# Tuning a nanobody against a Helicobacter glycosyl transferase

The target is a glycosyl transferase family 1 domain-containing protein from Helicobacter.

Target sequence: MNISNYYPEKGQEMVLRAYYASQACIPLVFVGSLNSGHTLDRLKALKRHQLDTKYGFKEVLFFYDIERAAVLELCKAATLFLHGSYGDYECFPMVLLESMQYGTPFICTPVGNARELHADLVAGDTDQMATKINAILGDPTYYHHISTQLHKSIHNFTYEKIILKLLENTQ

Starting nanobody, numbered sequentially along the chain: QLQLVESGGGLVQAGGSMRLSCAASGFISDGNMGWHRQAPGKQRELVAKIVGDYIEYDDSVKGRFTISRDNTKNTVYLQMNSLKVEDTAVYYCAASLWVNRRLEIYWGQGTQVTVSS

All structures and binding changes here come from computational predictions of each variant's interface, not from measurements.

## Round 1: N32T

The binder's N32, in CDR1, hydrogen-bonds to target D139. What happens when N32T puts a shorter polar side chain there?

Result: The variant ranks better and becomes the parent sequence, on which the next mutations are made. T32 keeps the hydrogen bond, and binder V51 gains contact with target A135. Threonine may supply the same bond with less flexibility to lose.

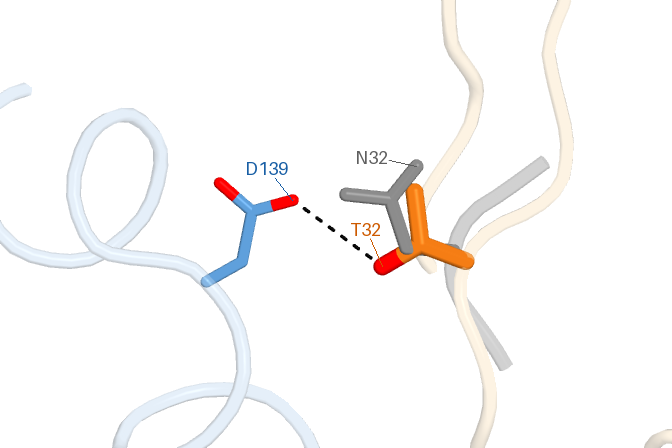
N32T beside target D139, with the old side chain gray, the new one orange and target residues blue. Here and below, any dashes link polar atoms that lie close in one sampled model; the text goes by what most predictions agree on, which may be fewer bonds.

## Round 2: G52L and D53S

In CDR2, G52 makes no steady target contact, and D53 sits near the like charge of target D120. How do G52L and D53S fare together?

Result: The pair is predicted to be beneficial and is carried forward. L52 nestles against target D120, K132, A135 and Y142, while S53 hydrogen-bonds to D120 through both backbone and side chain. Binder E56 loses its hydrogen bond to target T141. Filling empty space and relieving repulsion could both contribute.

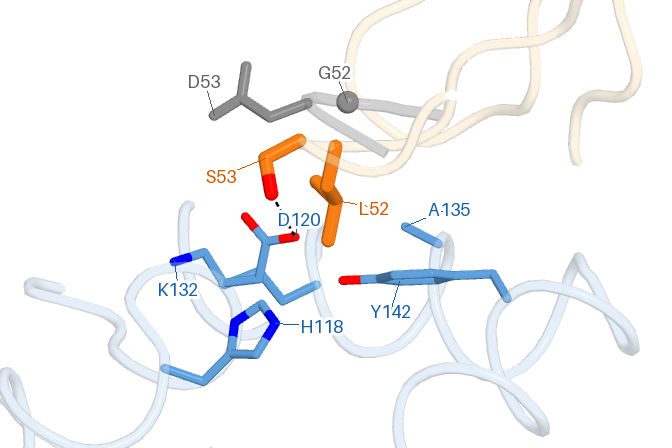
G52L and D53S with target H118, D120, K132, A135 and Y142.

## Round 3: W98H and R101V

In CDR3, W98 lies against target Q23, N134, L137 and G138 and hydrogen-bonds to the N134 backbone. Binder R101 touches target C25 and the like-charged K58, and hydrogen-bonds to Q23 and the backbones of Y55 and F57. What do W98H and R101V do?

Result: This variant ranks far worse and is dropped. It cannot be placed reliably on the target, so its contacts are unknown. The smaller side chains probably remove at least one anchor.

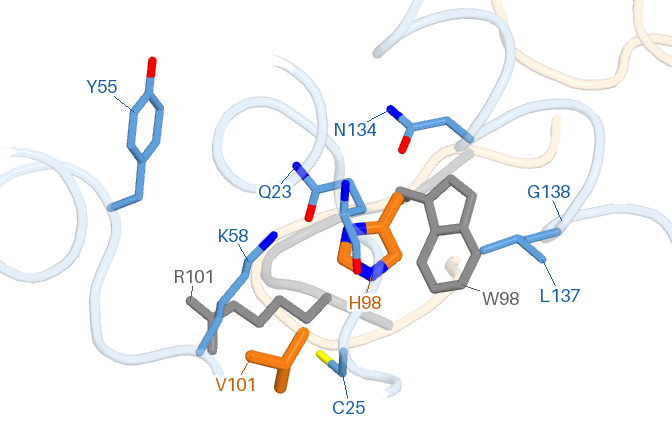
W98H and R101V laid onto the parent's pose, near target Q23, C25, Y55, K58, N134, L137 and G138.

## Round 4: L52V and R101G

Binder L52 touches target D120, K132, A135 and Y142, while binder R101 reaches target Q23, C25, Y55, F57 and K58. What follows from trimming both with L52V and R101G?

Result: The pair ranks worse, so the parent sequence stays. V52 reaches only target D120 and Y142, and G101 keeps only its backbone hydrogen bond to Q23. Either loss could explain the decline, which removing the charge near target K58 does not prevent.

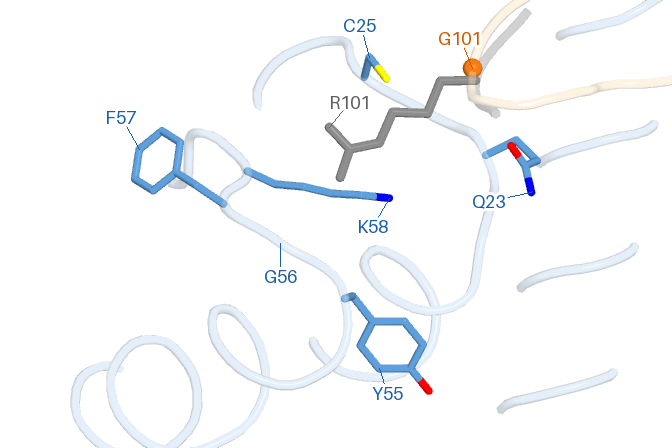
R101G with target Q23, C25, Y55, G56, F57 and K58.

## Round 5: S29E and I105E

S29 in CDR1 just grazes target T131, and I105 in CDR3 has no steady target partner. How does the binder respond to two glutamates, S29E and I105E?

Result: It ranks better, and both mutations join the parent sequence. E29 now rests against target T131, while E105 makes no lasting contact. The longer reach at position 29 may help, but an indirect effect of E105, perhaps through overall charge, is also possible.

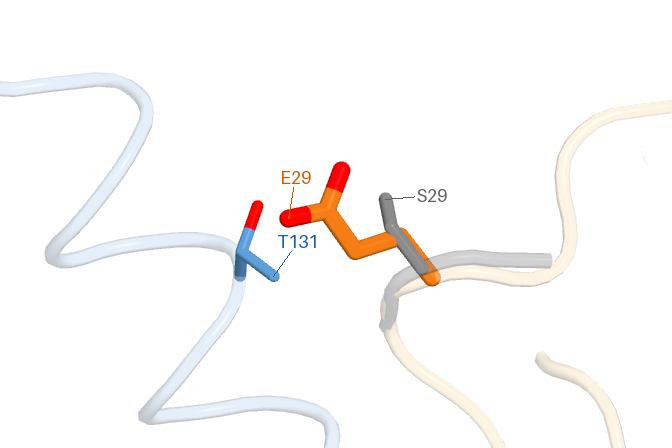
S29E beside target T131.

## Round 6: M33I

M33 in CDR1 has no consistent contact with the target. Does M33I, which introduces a branched side chain, matter?

Result: The mutation is predicted to be neutral and is not kept. I33 does not engage the target either, which may explain the tolerance. Binder E29 loses contact with target T131, and binder K49 trades packing for a hydrogen bond at target T141.

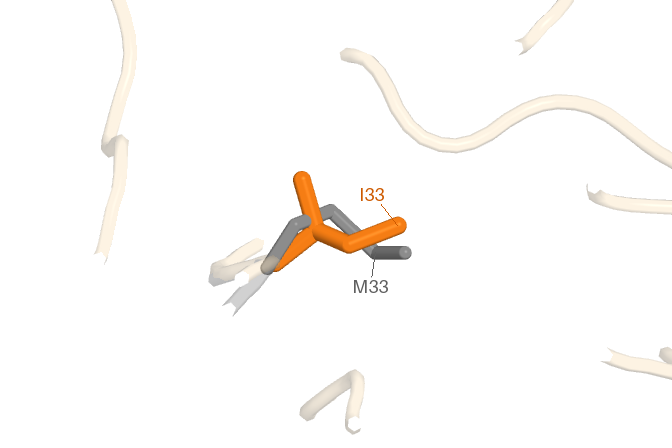
M33I, with no target residue close enough to draw.

## Round 7: L52H and W98S

Binder L52 occupies the patch around target A135 and Y142, and binder W98 covers target Q23, N134, L137 and G138. What happens with the more polar L52H and W98S?

Result: The pair is predicted to be strongly deleterious and is discarded. No dependable binding arrangement emerges. Rounds 3 and 7 both replace W98, suggesting that its broad ring is an anchor, although neither changes it alone.

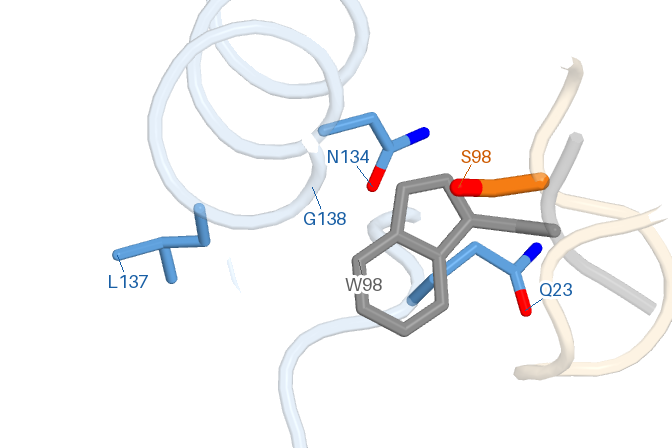
W98S with target Q23, N134, L137 and G138.

## Round 8: V51I and L103F

V51 in CDR2 touches target A135, D139 and Y142, and L103 in CDR3 lies against target G138. What does the added hydrophobic bulk of V51I and L103F bring?

Result: The variant ranks worse and is set aside. F103 still meets target G138, but I51 loses D139. Hydrogen bonds from binder D30 and R101 to the backbones of target A135 and F57, respectively, also disappear. One or both larger residues may disturb a close fit.

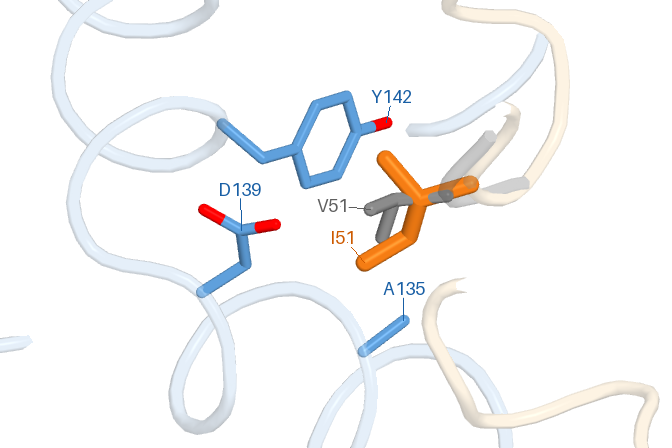
V51I with target A135, D139 and Y142.

## Round 9: D30T and V99S

D30 in CDR1 touches target T131, hydrogen-bonds to N134 and shares a backbone hydrogen bond with A135. V99 in CDR3 only brushes target Q23. How do D30T and V99S compare with the parent sequence?

Result: They rank worse and are not kept. T30 has no steady target contact, and binder E29 and L52 lose target T131 and D120, respectively. S99 remains marginal, so the loss at position 30 is the likelier cause.

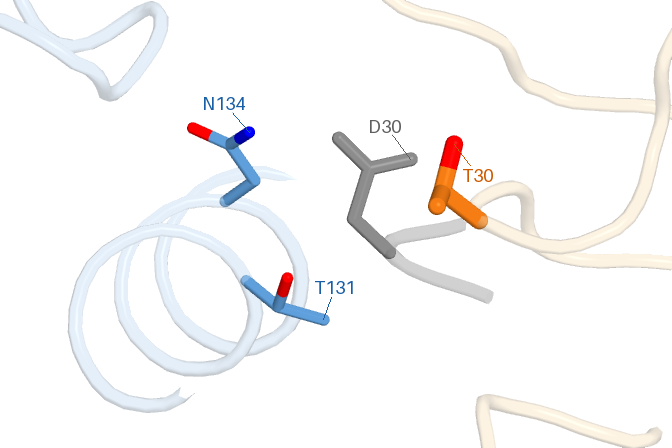
D30T with target T131 and N134.

## Round 10: E29K and E56Q

Binder E29 rests on target T131, and E56 in CDR2 hardly reaches target T141. What happens when E29K and E56Q shift the binder's charge in the positive direction?

Result: The change is predicted to be deleterious, leaving the parent sequence in place. K29 forms a salt bridge with target D127, and Q56 meets target T141. However, binder D30 and S53 lose their backbone hydrogen bonds, and L52 loses target D120. The new contacts may come at the expense of the existing fit.

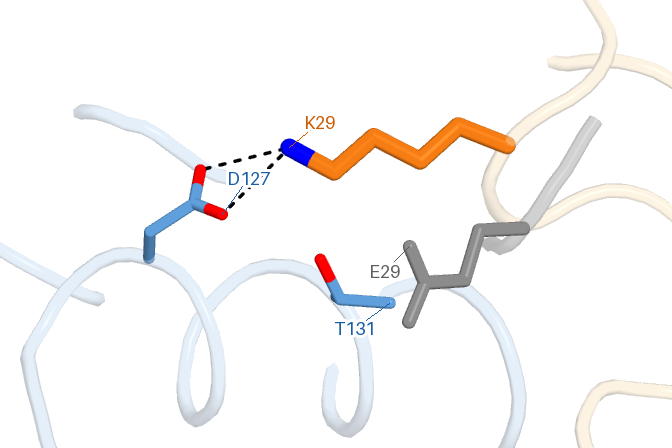
E29K with target D127 and T131.

## Round 11: E29S and L52G

Binder E29 contacts target T131, and binder L52 contacts target D120, K132, A135 and Y142. What if E29S and L52G restore the starting residues?

Result: The reversion ranks worse and is dropped. S29 only skims target T131, and G52 leaves its patch uncovered. Because binder S53 and E105 remain, at least one of E29 and L52 appears to contribute in its own right.

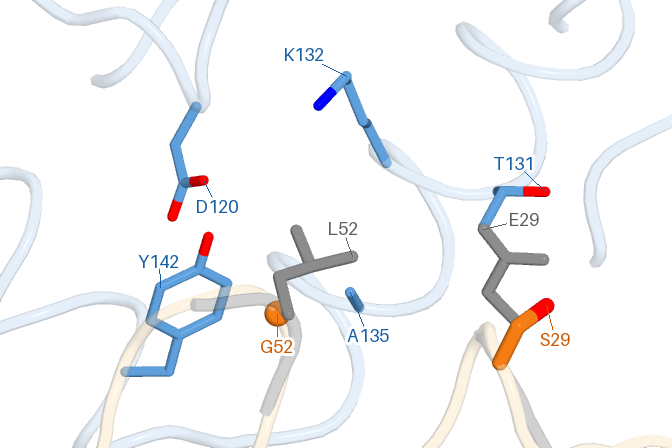
L52G and E29S with target D120, T131, K132, A135 and Y142.

## Round 12: L52W and S53R

Binder L52 sits among target D120, K132, A135 and Y142, while its neighbour S53 hydrogen-bonds to D120. How do a larger ring and a complementary charge, L52W and S53R, fare?

Result: They rank far worse and are rejected. W52 adds contact with target Q128, and R53 forms a salt bridge with target D120, but the binder shifts and its D30 loses the backbone bond to target A135. The combined bulk probably does not fit the earlier arrangement.

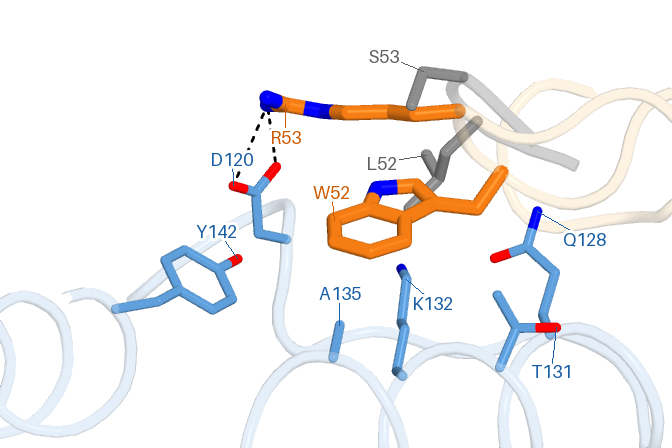
L52W and S53R, with the old binder laid onto the new pose, near target D120, Q128, K132, A135 and Y142.

## Round 13: D30N and T32K

Binder D30 engages target T131, N134 and A135, and binder T32 hydrogen-bonds to target D139. What comes of removing a negative charge with D30N and adding a positive one with T32K?

Result: The pair is predicted to be deleterious and is not adopted. K32 makes a salt bridge with target D139, but N30 retains only target T131. As in round 9, replacing D30 coincides with lost contacts at binder positions 29 and 52, hinting that the aspartate helps seat the loops.

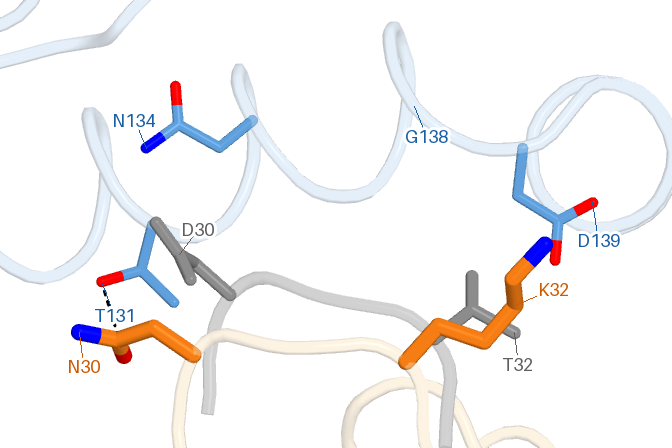
D30N and T32K with target T131, N134, G138 and D139.

## Round 14: I28P and S96T

I28 in CDR1 has no steady target contact, and S96 in CDR3 lightly touches target G138. What is the effect of I28P and S96T?

Result: The variant ranks about the same, and the parent sequence stays. Neither new residue holds a contact. Elsewhere, new hydrogen bonds from binder K49 and E56 to target T141 may offset losses at target A135 and D120.

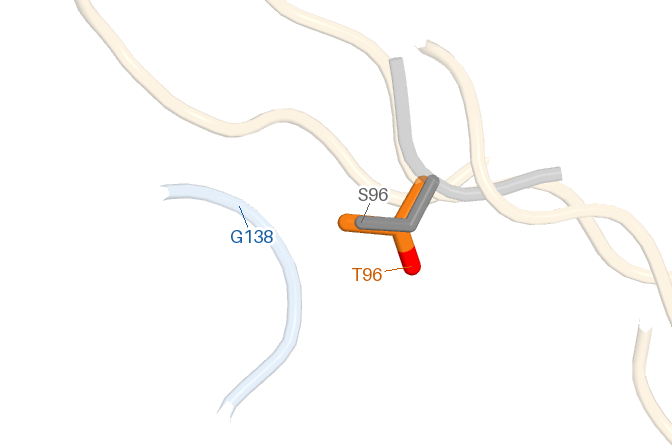
S96T beside target G138.

## Round 15: S96N and N100T

In CDR3, S96 grazes target G138 and N100 grazes target Q23. Do the polar swaps S96N and N100T change the ranking?

Result: They are predicted to be neutral and are not carried forward. N96 has no steady partner, and T100 stays at the fringe of target Q23. Both positions seem to contribute little directly.

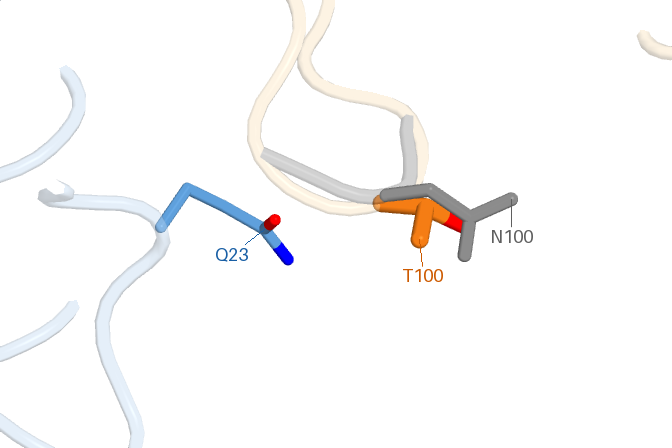
N100T beside target Q23.

## Round 16: L52Y and S53N

Binder L52 covers target D120, K132, A135 and Y142, with binder S53 hydrogen-bonded to D120. Where do L52Y and S53N rank?

Result: They rank about level with the parent sequence, which is retained. Y52 gives up target A135 but hydrogen-bonds to K132, and N53 still hydrogen-bonds to target D120. An aromatic ring can therefore be accommodated at position 52, at least beside a modest, uncharged neighbour.

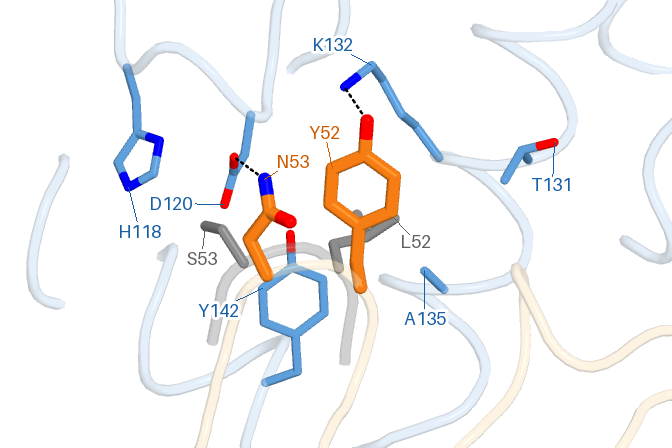
L52Y and S53N with target H118, D120, T131, K132, A135 and Y142.

## Round 17: K49S and Y54T

In CDR2, K49 forms a salt bridge with target D139 and touches T141, while Y54 lies against target T141, Y142 and H145. What happens when K49S and Y54T shorten both?

Result: The pair is predicted to be neutral and is not kept. S49 loses its contacts, while T54 retains target Y142 and H145 and adds a hydrogen bond to D120. Either the salt bridge contributes little or the new bond compensates for it.

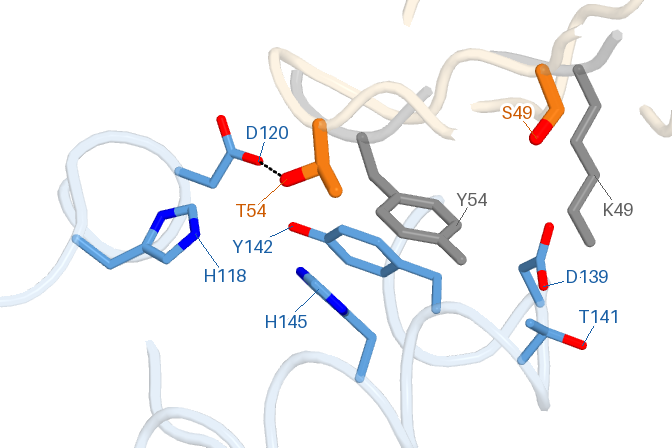
Y54T and K49S with target H118, D120, D139, T141, Y142 and H145.

## The overall best design

The parent sequence from round 5 is the overall best. It carries S29E, N32T, G52L, D53S and I105E, ranks far better than the starting nanobody, and has a confidently predicted interface.

Final sequence: QLQLVESGGGLVQAGGSMRLSCAASGFIEDGTMGWHRQAPGKQRELVAKIVLSYIEYDDSVKGRFTISRDNTKNTVYLQMNSLKVEDTAVYYCAASLWVNRRLEEYWGQGTQVTVSS

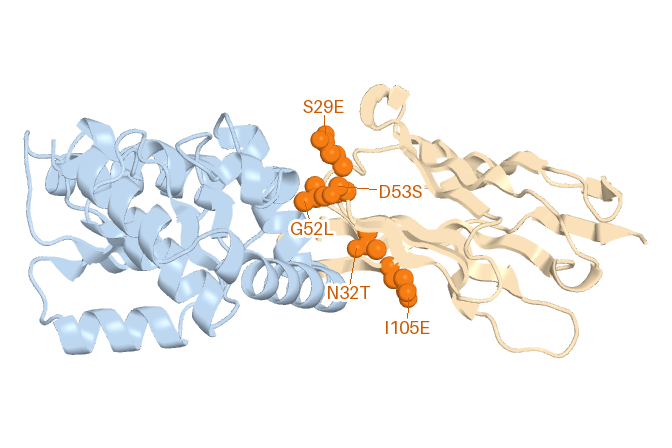
The final complex, with the target pale blue, the binder pale orange and side chains that differ from the start as orange spheres.

## What this target wants from a binder

Most mutations come in pairs, so preferences at single positions are largely inferences. In CDR3, the predictions favor keeping the broad ring of W98 against target Q23, N134, L137 and G138, and the long, hydrogen-bonding R101 reaching the backbones of target Y55 and F57.

In CDR2, they favor a compact V51, leucine at 52 to fill the patch by target A135 and Y142, and a small, uncharged hydrogen-bond donor at 53 facing target D120. Tyrosine at 52 with asparagine at 53 is a comparable alternative. Binder K49 and Y54 contact the target but tolerate joint replacement by serine and threonine.

In CDR1, they favor threonine at 32 bonded to target D139, aspartate at 30 engaging target N134 and A135, and glutamate at 29 beside target T131, the last introduced together with E105.

The predictions disfavor shrinking the CDR3 anchors, enlarging binder positions 51 and 103 together, and crowding 52 and 53 with tryptophan and arginine. They also warn against chasing salt bridges: the variants that gain one at binder position 29, 32 or 53 all lose existing contacts and rank worse.